Side-chain substitutions in a nanobody modelled against a Streptomyces ANTAR domain-containing protein

The target was an ANTAR domain-containing protein from Streptomyces, with the sequence: MPGATTPCEERRLLTAGDSARNVDLVAEVLELRSENVELNKALSSRAVIDQARGMVMALAPCSSAPAWGLLVEVSQHCNVKLREVAAALVATTEGEPLPRQMQRELRRALRRLNDRR

The starting nanobody, numbered sequentially rather than by an antibody scheme, was: QVQLVESGGGLVQPGGSLRLSCAASGFTIGSYLMTWVRQAPGKGPEWIAVIWGDIPENRTDSTKGRFTISRDNAKNTLYLQMTSLKPEDTALYYCAKLRFVISSLYVQYRGPGTQVTVSS

Predicted complex (target, then binder):
């Protein structure tokens, strides 16, 4: 058997970074997916609040800042998150009744808004 | 099939009162946005009042304190109580169901209206 001298070791550029880059890419994808989910939640919540603000502006009627204040007032008095107030108001366009407490607080808030003129 | 039918209009003297009715069929008025609109000859439509759930709101200063919107869900009927009527209140009065699309109000259904004429 001819003795072949092994030349210097085969040099394959398997950088230590290839495995680390794959782990980093997987971690980055998971973080981006989580951030995307959170951004979509934030956009959805803002959309319904903006729609409810527009409803108050049209129905009171009033400008944007008083409409915002009215939504916050109802949220505070009902001890319910602002987006839950907004969602309930928007649902009335499909015929859903407001919860009884929310309807009372909306009526009171609208009356206070009209009295401040 | 959706219908809104107004009644209760007619000829009345200044200072008089009328109650308009709007009978709904094909849907339940429930908590929907309902309104009364009037249109006088040569003028554009004027929103008089809106009811949102059980919360009435007057939209026209000249009728504030004189006109009251209400509903009776058991009868599926919207009302407009008018008092202290003036010749300027002469118009075709119709009810409508409103719908929000995004942030804009649209008339989804309306009735043919009932004529109110205030004349001495």
């Amino acid at each position: 058997m001819p003795g072949a001298t092994t030349p210097c070791e085969e040099r394959r550029l398997l950088t230590a970074g290839d495995s680390a880059r794959n782990v980093d890419l997987v971690a980055e994808v998971l973080e981006l997916r989580s951030e995307n989910v959170e951004l979509n939640k934030a956009l959805s919540s803002r959309a319904v609040i903006d729609q409810a603000r527009g409803m108050v502006m049209a129905l009171a009627p009033c400008s944007s800042a008083p409409a915002w204040g009215l939504l916050v007032e109802v949220s505070q008095h009902c001890n319910v998150k602002l987006r839950e107030v907004a969602a309930a108001l928007v649902a009335t366009t499909e015929g859903e009744p407001l919860p009884r407490q929310m309807q009372r607080e909306l009526r009171r808030a609208l009356r206070r808004l009209n009295d401040r003129r | 099939q959706v219908q809104l039918v107004e009644s209760g209009g007619g000829l009345v003297q200044p200072g008089g009162s009328l109650r308009l009715s709007c009978a709904a069929s094909g849907f339940t008025i429930g908590s929907y946005l309902m309104t009364w609109v009037r249109q006088a000859p040569g003028k554009g439509p004027e929103w008089i009042a809106v009811i949102w759930g059980d919360i009435p709101e007057n939209r026209t200063d000249s009728t504030k304190g004189r006109f009251t919107i209400s509903r009776d869900n058991a009868k599926n009927t919207l009302y407009l109580q008018m008092t202290s009527l003036k010749p300027e209140d002469t118009a075709l009065y119709y009810c409508a169901k409103l719908r929000f699309v995004i942030s804009s109000l649209y008339v989804q259904y309306r009735g043919p209206g009932t004529q109110v004429t205030v004349s001495s």

All structures and binding outcomes described here were computed, not measured.

The first candidate carried S31->M in CDR1, and its predicted engagement of the target waned relative to the starting design, which served as the baseline. The serine had rested against P97 in a target loop. With methionine the complex could not be modelled reliably, perhaps because the longer side chain crowded that loop.

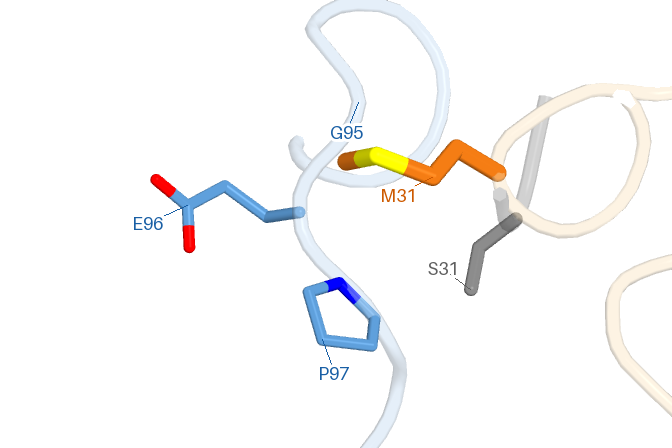
S31->M beside target G95, E96 and P97, with the old side chain in gray, the new one in orange and target residues in blue. Each close-up shows one of several predicted models, with close polar atoms joined by dashes; a bond that most other predictions lack is treated as absent in the text.

The I55->D variant, set against the baseline, was predicted to be a far weaker binder. This CDR2 isoleucine had lain along a target helix, touching Q103, L106, R107 and L110. Aspartate gave no dependable pose, plausibly because it replaced nonpolar packing with a charge that would be costly to bury beside leucines.

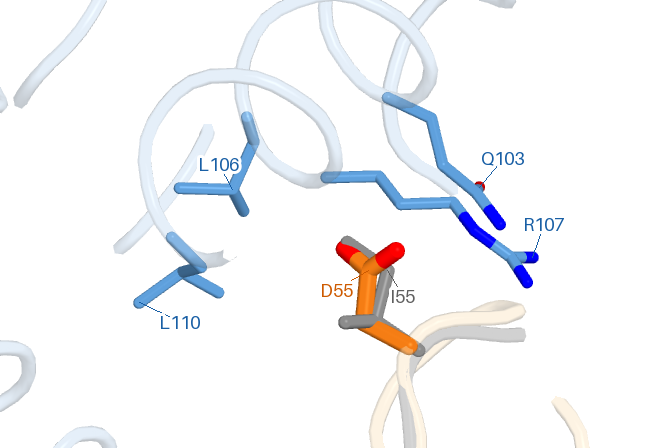
I55->D laid onto the baseline pose, with target Q103, L106, R107 and L110.

Carrying S31->I, the nanobody was expected to bind much less readily. No trustworthy model showed what became of the serine's contact with target P97. Since methionine had also been unfavorable, space probably mattered here, and isoleucine's branch next to the backbone may have been harder still to accommodate.

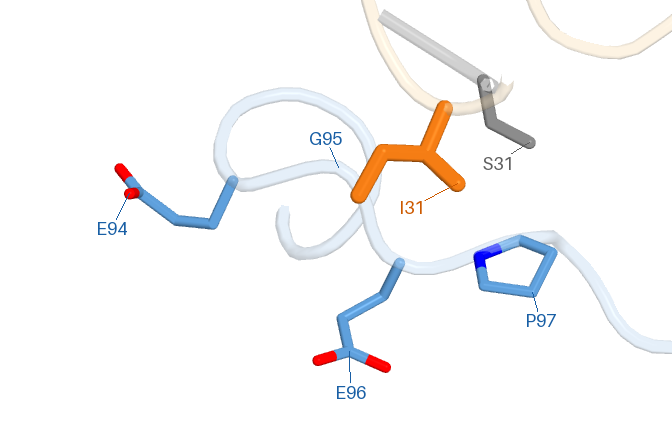
S31->I superimposed on the baseline pose, near target E94, G95, E96 and P97.

When I55->T was introduced into the baseline, predicted binding declined sharply. Threonine is branched like isoleucine but smaller and polar, and the packing against target Q103, L106, R107 and L110 gave way to an uncertain pose. Charge alone therefore seemed not to explain the aspartate result, as both substitutions removed hydrophobic surface.

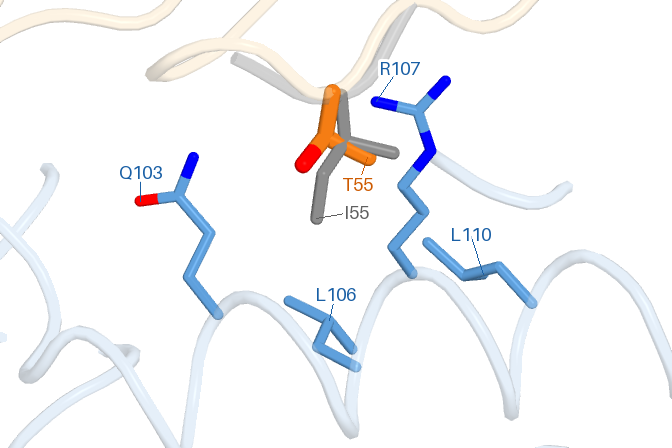
I55->T placed on the baseline pose, alongside target Q103, L106, R107 and L110.

Against the baseline, the R59->P variant lost on predicted affinity. The CDR2 arginine had formed a hydrogen bond to the backbone of target A58, whereas the variant could not be placed with confidence. Proline cannot donate that bond, and its ring may also have distorted the nanobody's own backbone.

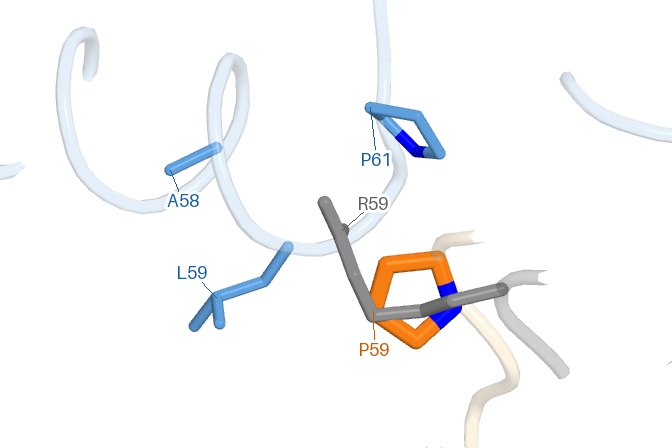
R59->P with target A58, L59 and P61.

The L105->H substitution in CDR3 led to a large loss of predicted affinity. Leucine had packed against target A58, and histidine yielded no reliable arrangement of the chains. A polar ring was presumably a poor partner for the alanine's methyl group.

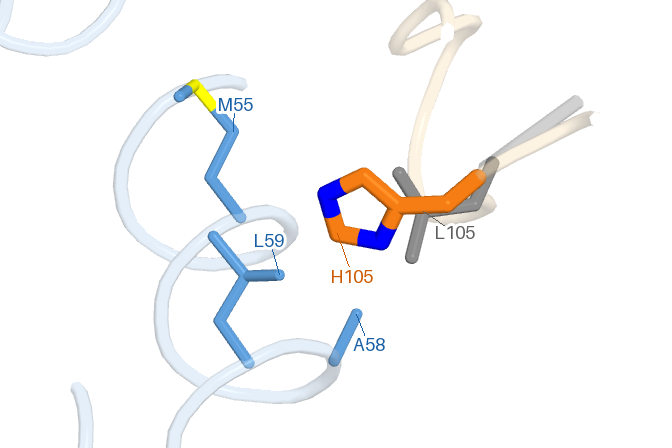
L105->H laid onto the baseline pose, with target M55, A58 and L59.

Modelled engagement of the target by the L33->V variant waned. The CDR1 leucine had touched target L59, but the variant's binding mode was unresolved. Valine is also hydrophobic but is shorter, which suggested that this position needed reach as well as nonpolar character.

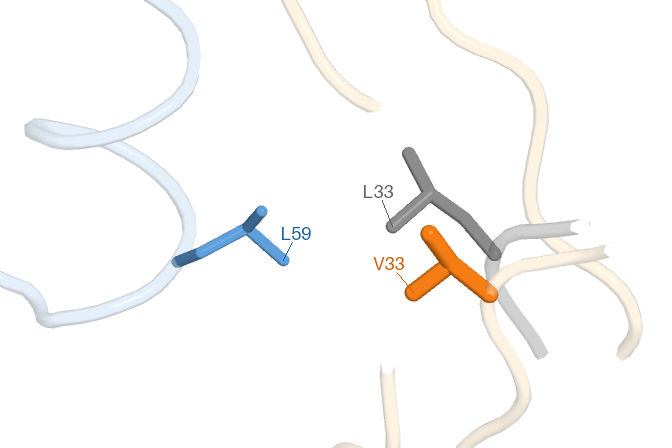
L33->V next to target L59.

Set against the baseline, the D54->H variant was a much weaker binder in the predictions. The CDR2 aspartate had been hydrogen-bonded to target Q103. Histidine removed the negative charge, added bulk and altered the hydrogen-bonding geometry, and with no credible pose these possible causes could not be separated.

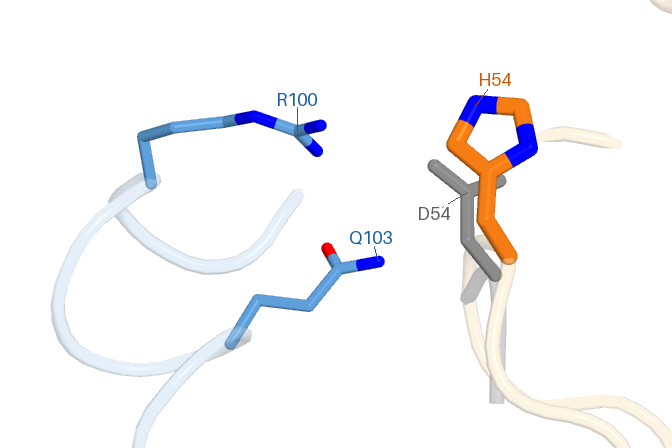
D54->H superimposed on the baseline pose, near target R100 and Q103.

With L105->D, the nanobody was predicted to bind far less readily. The leucine's contact with target A58 again gave way to an unreliable model. Histidine and aspartate differ in size and charge, so their shared result pointed to a need for hydrophobic packing in this part of CDR3.

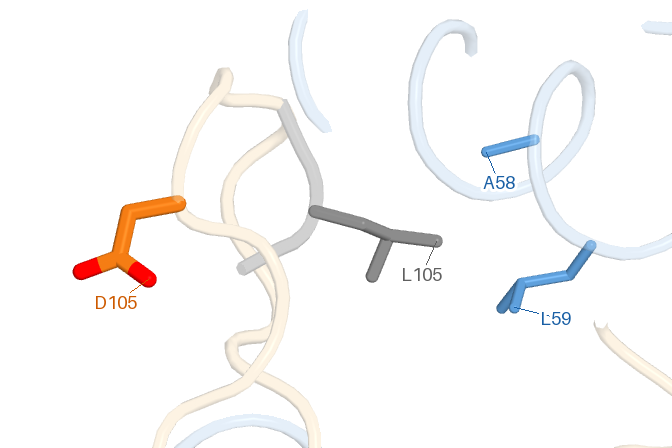
L105->D placed on the baseline pose, beside target A58 and L59.

When K97->F was introduced at the base of CDR3, predicted binding held about steady, and the baseline was retained. Lysine and phenylalanine each only grazed target T93. Elsewhere, target Q51 gained packing from nanobody F100 and a backbone hydrogen bond with nanobody I102, without evident benefit. Position 97 was probably too peripheral for the exchange to matter much.

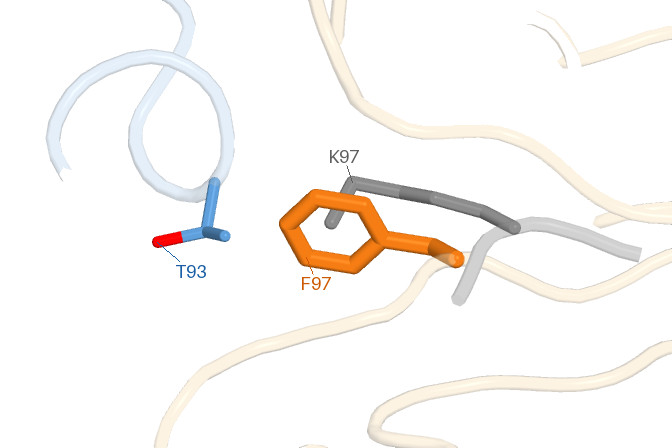
K97->F near target T93.

The F100->I variant roughly tied with the baseline on predicted affinity and was not carried forward. In CDR3, phenylalanine had covered target G54, M55, A58 and T93; isoleucine kept M55 and T93 but traded the others for Q51. Nanobody W52 also reached target V56, nanobody L105 met target M55, and nanobody I102 made a backbone hydrogen bond to target Q51. The aromatic ring thus appeared dispensable, with gains and losses perhaps cancelling.

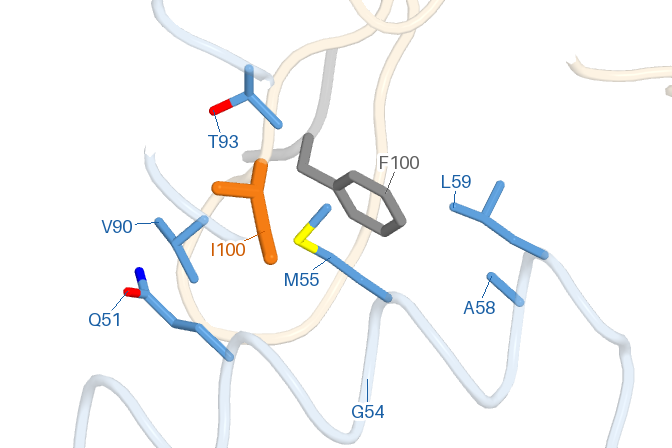
F100->I among target Q51, G54, M55, A58, L59, V90 and T93.

For Y32->R, the prediction was a loss of affinity. The CDR1 tyrosine had lain across target T93, E94 and G95, where a helix runs into a loop. Although arginine could in principle pair with that glutamate, no convincing pose emerged, and its flexible chain may have been a poor replacement for a flat ring.

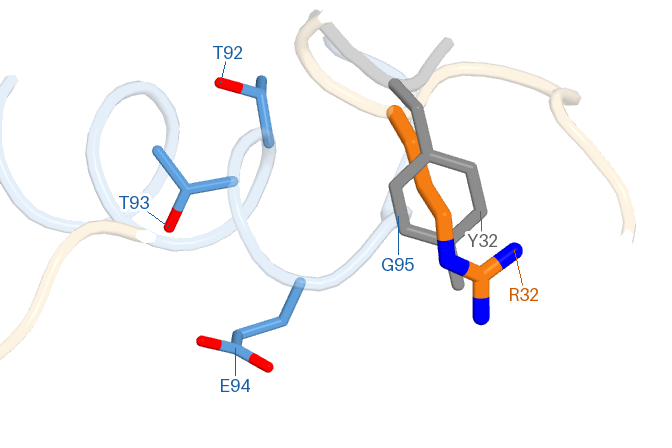
Y32->R with target T92, T93, E94 and G95.

Predicted engagement of the target by the Y32->N variant weakened. Asparagine can form hydrogen bonds, but it offers much less surface than the tyrosine had presented to target T93, E94 and G95. The pose was uncertain, though the result suggested that polarity alone was insufficient.

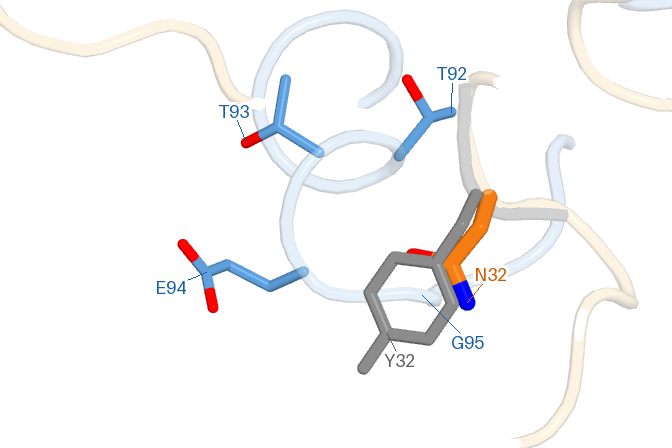
Y32->N beside target T92, T93, E94 and G95.

The Y32->A variant, compared with the baseline, was computed to be a weaker binder. Only a methyl group remained of the side chain that had spanned target T93 to G95, and the complex was poorly defined. With charged, polar and small replacements all unfavorable, loss of the ring's packing was the simplest common explanation.

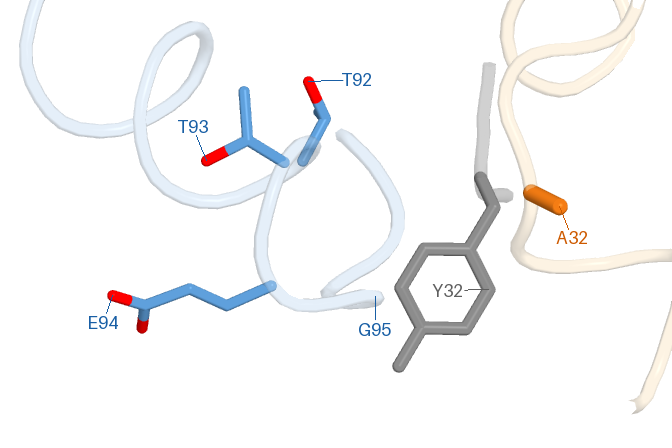
Y32->A near target T92, T93, E94 and G95.

Bearing V50->I in CDR2, the nanobody was expected to bind less readily. Valine had contacted target L59, as had nanobody L33 and W52. The added carbon may have overfilled this cluster, although the variant's model was too uncertain to establish a clash.

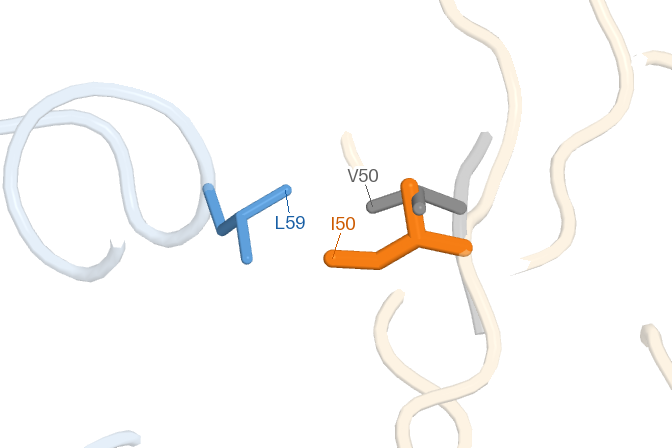
V50->I next to target L59.

When E57->L was introduced into CDR2, predicted binding improved greatly, and this candidate became the baseline. Glutamate had formed a hydrogen bond to target N114, whereas leucine packed against target L59. Nanobody W52 gained contact with target L110 and nanobody R59 with target P61, while nanobody I55 lost its contact with target Q103. The likely explanation was that leucine extended the hydrophobic cluster around target L59 and removed a charge from its edge, which together outweighed the lost hydrogen bond.

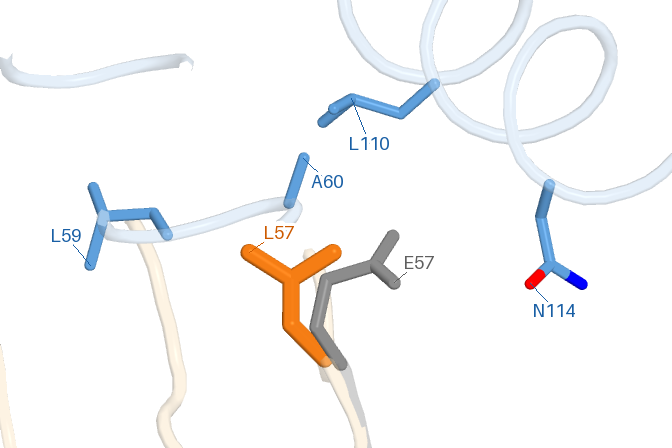
E57->L with target L59, A60, L110 and N114.

Against this baseline, the F100->L variant won on predicted affinity and was carried forward in turn. Phenylalanine had here touched target G54, M55 and T93; leucine kept M55 and T93, left G54, and reached Q51 and V90. Nanobody W52 added packing against target V56 and T92, and nanobody I55 regained target Q103, although nanobody L105 lost target A58. Leucine may have fitted between the target helices better than the rigid ring. Isoleucine had neither reached target V90 nor brought a gain, but it was tested before E57->L, so the difference could not be assigned to shape alone.

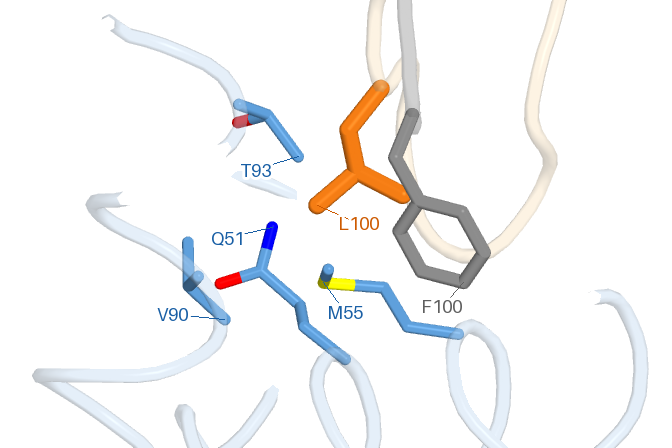
F100->L with the earlier nanobody laid onto the new pose, among target Q51, M55, V90 and T93.

The L33->I substitution gave approximate parity in predicted affinity, leaving the baseline unchanged. Isoleucine preserved the leucine's contact with target L59, while nanobody W52 ceased to pack against target T92. Together with the valine result in the starting design, this suggested that side-chain size mattered more here than branching.

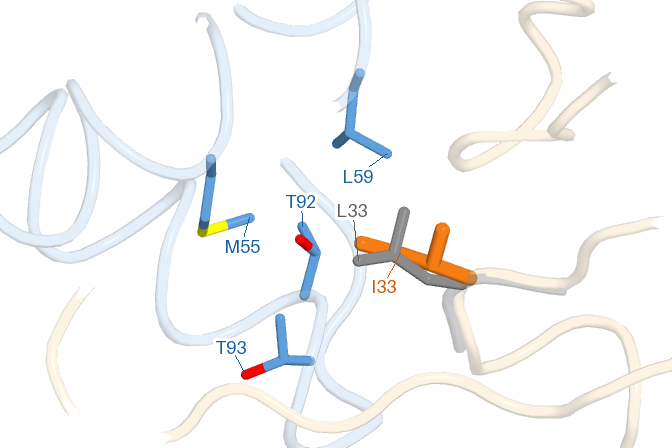
L33->I with target M55, L59, T92 and T93.

Predicted engagement of the target by the R59->I variant persisted essentially unchanged, and arginine was kept. Isoleucine exchanged the hydrogen bond to the backbone of target A58 for packing against target L59. Nanobody L33 gained target T93, and nanobody W52 lost target V56. The hydrogen bond therefore seemed replaceable, and the earlier proline result may have reflected backbone strain or a lack of compensating packing.

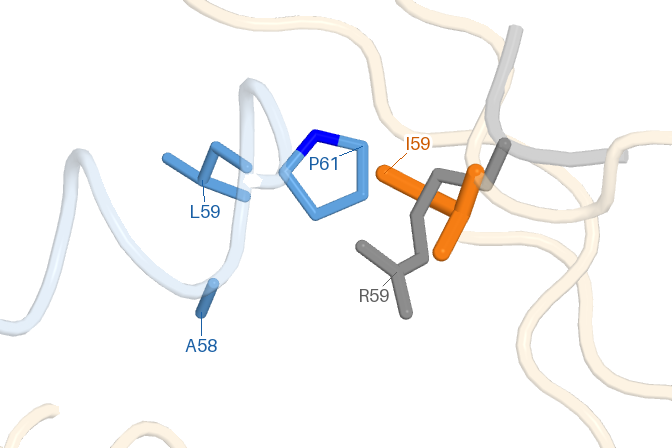
R59->I beside target A58, L59 and P61.

The best design overall was E57->L/F100->L, which had a confidently modelled interface and was predicted to bind far better than the starting nanobody. Its sequence was: QVQLVESGGGLVQPGGSLRLSCAASGFTIGSYLMTWVRQAPGKGPEWIAVIWGDIPLNRTDSTKGRFTISRDNAKNTLYLQMTSLKPEDTALYYCAKLRLVISSLYVQYRGPGTQVTVSS

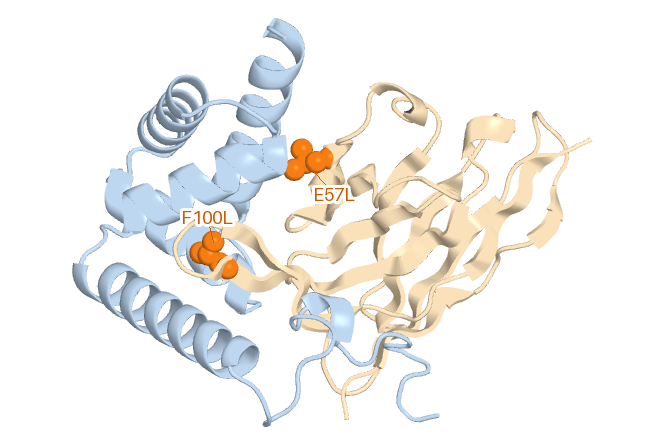
The whole E57->L/F100->L complex, with the target in pale blue, the nanobody in pale orange and the substituted side chains as orange spheres.

Overall, the predictions favored closely fitted hydrophobic side chains over the target's helical surface around M55, L59, L106 and L110. Nanobody W52, which was never varied, touched all of these and formed a hydrogen bond to target T92. Around it, the preferred nanobody residues were isoleucine at 55, leucine at 57 and 105, leucine or isoleucine at 33, and the smaller valine at 50. At nanobody position 100, leucine was favored over phenylalanine for the site formed by target Q51, M55, V90 and T93.

Beyond this core, the predictions favored keeping the nanobody's small S31 against target P97 and its aromatic Y32 across target T93 to G95. They also favored nanobody D54, which in the best design made a hydrogen bond to target Q103 and a salt bridge with target R107. Nanobody position 59 accepted arginine or isoleucine, and position 97 lysine or phenylalanine. The largest predicted penalties came from polar or charged residues at 55 or 105, histidine at 54 and isoleucine at 31. Also disfavored were methionine at 31, loss of the ring at 32, a shorter side chain at 33, a larger one at 50, glutamate at 57 and proline at 59.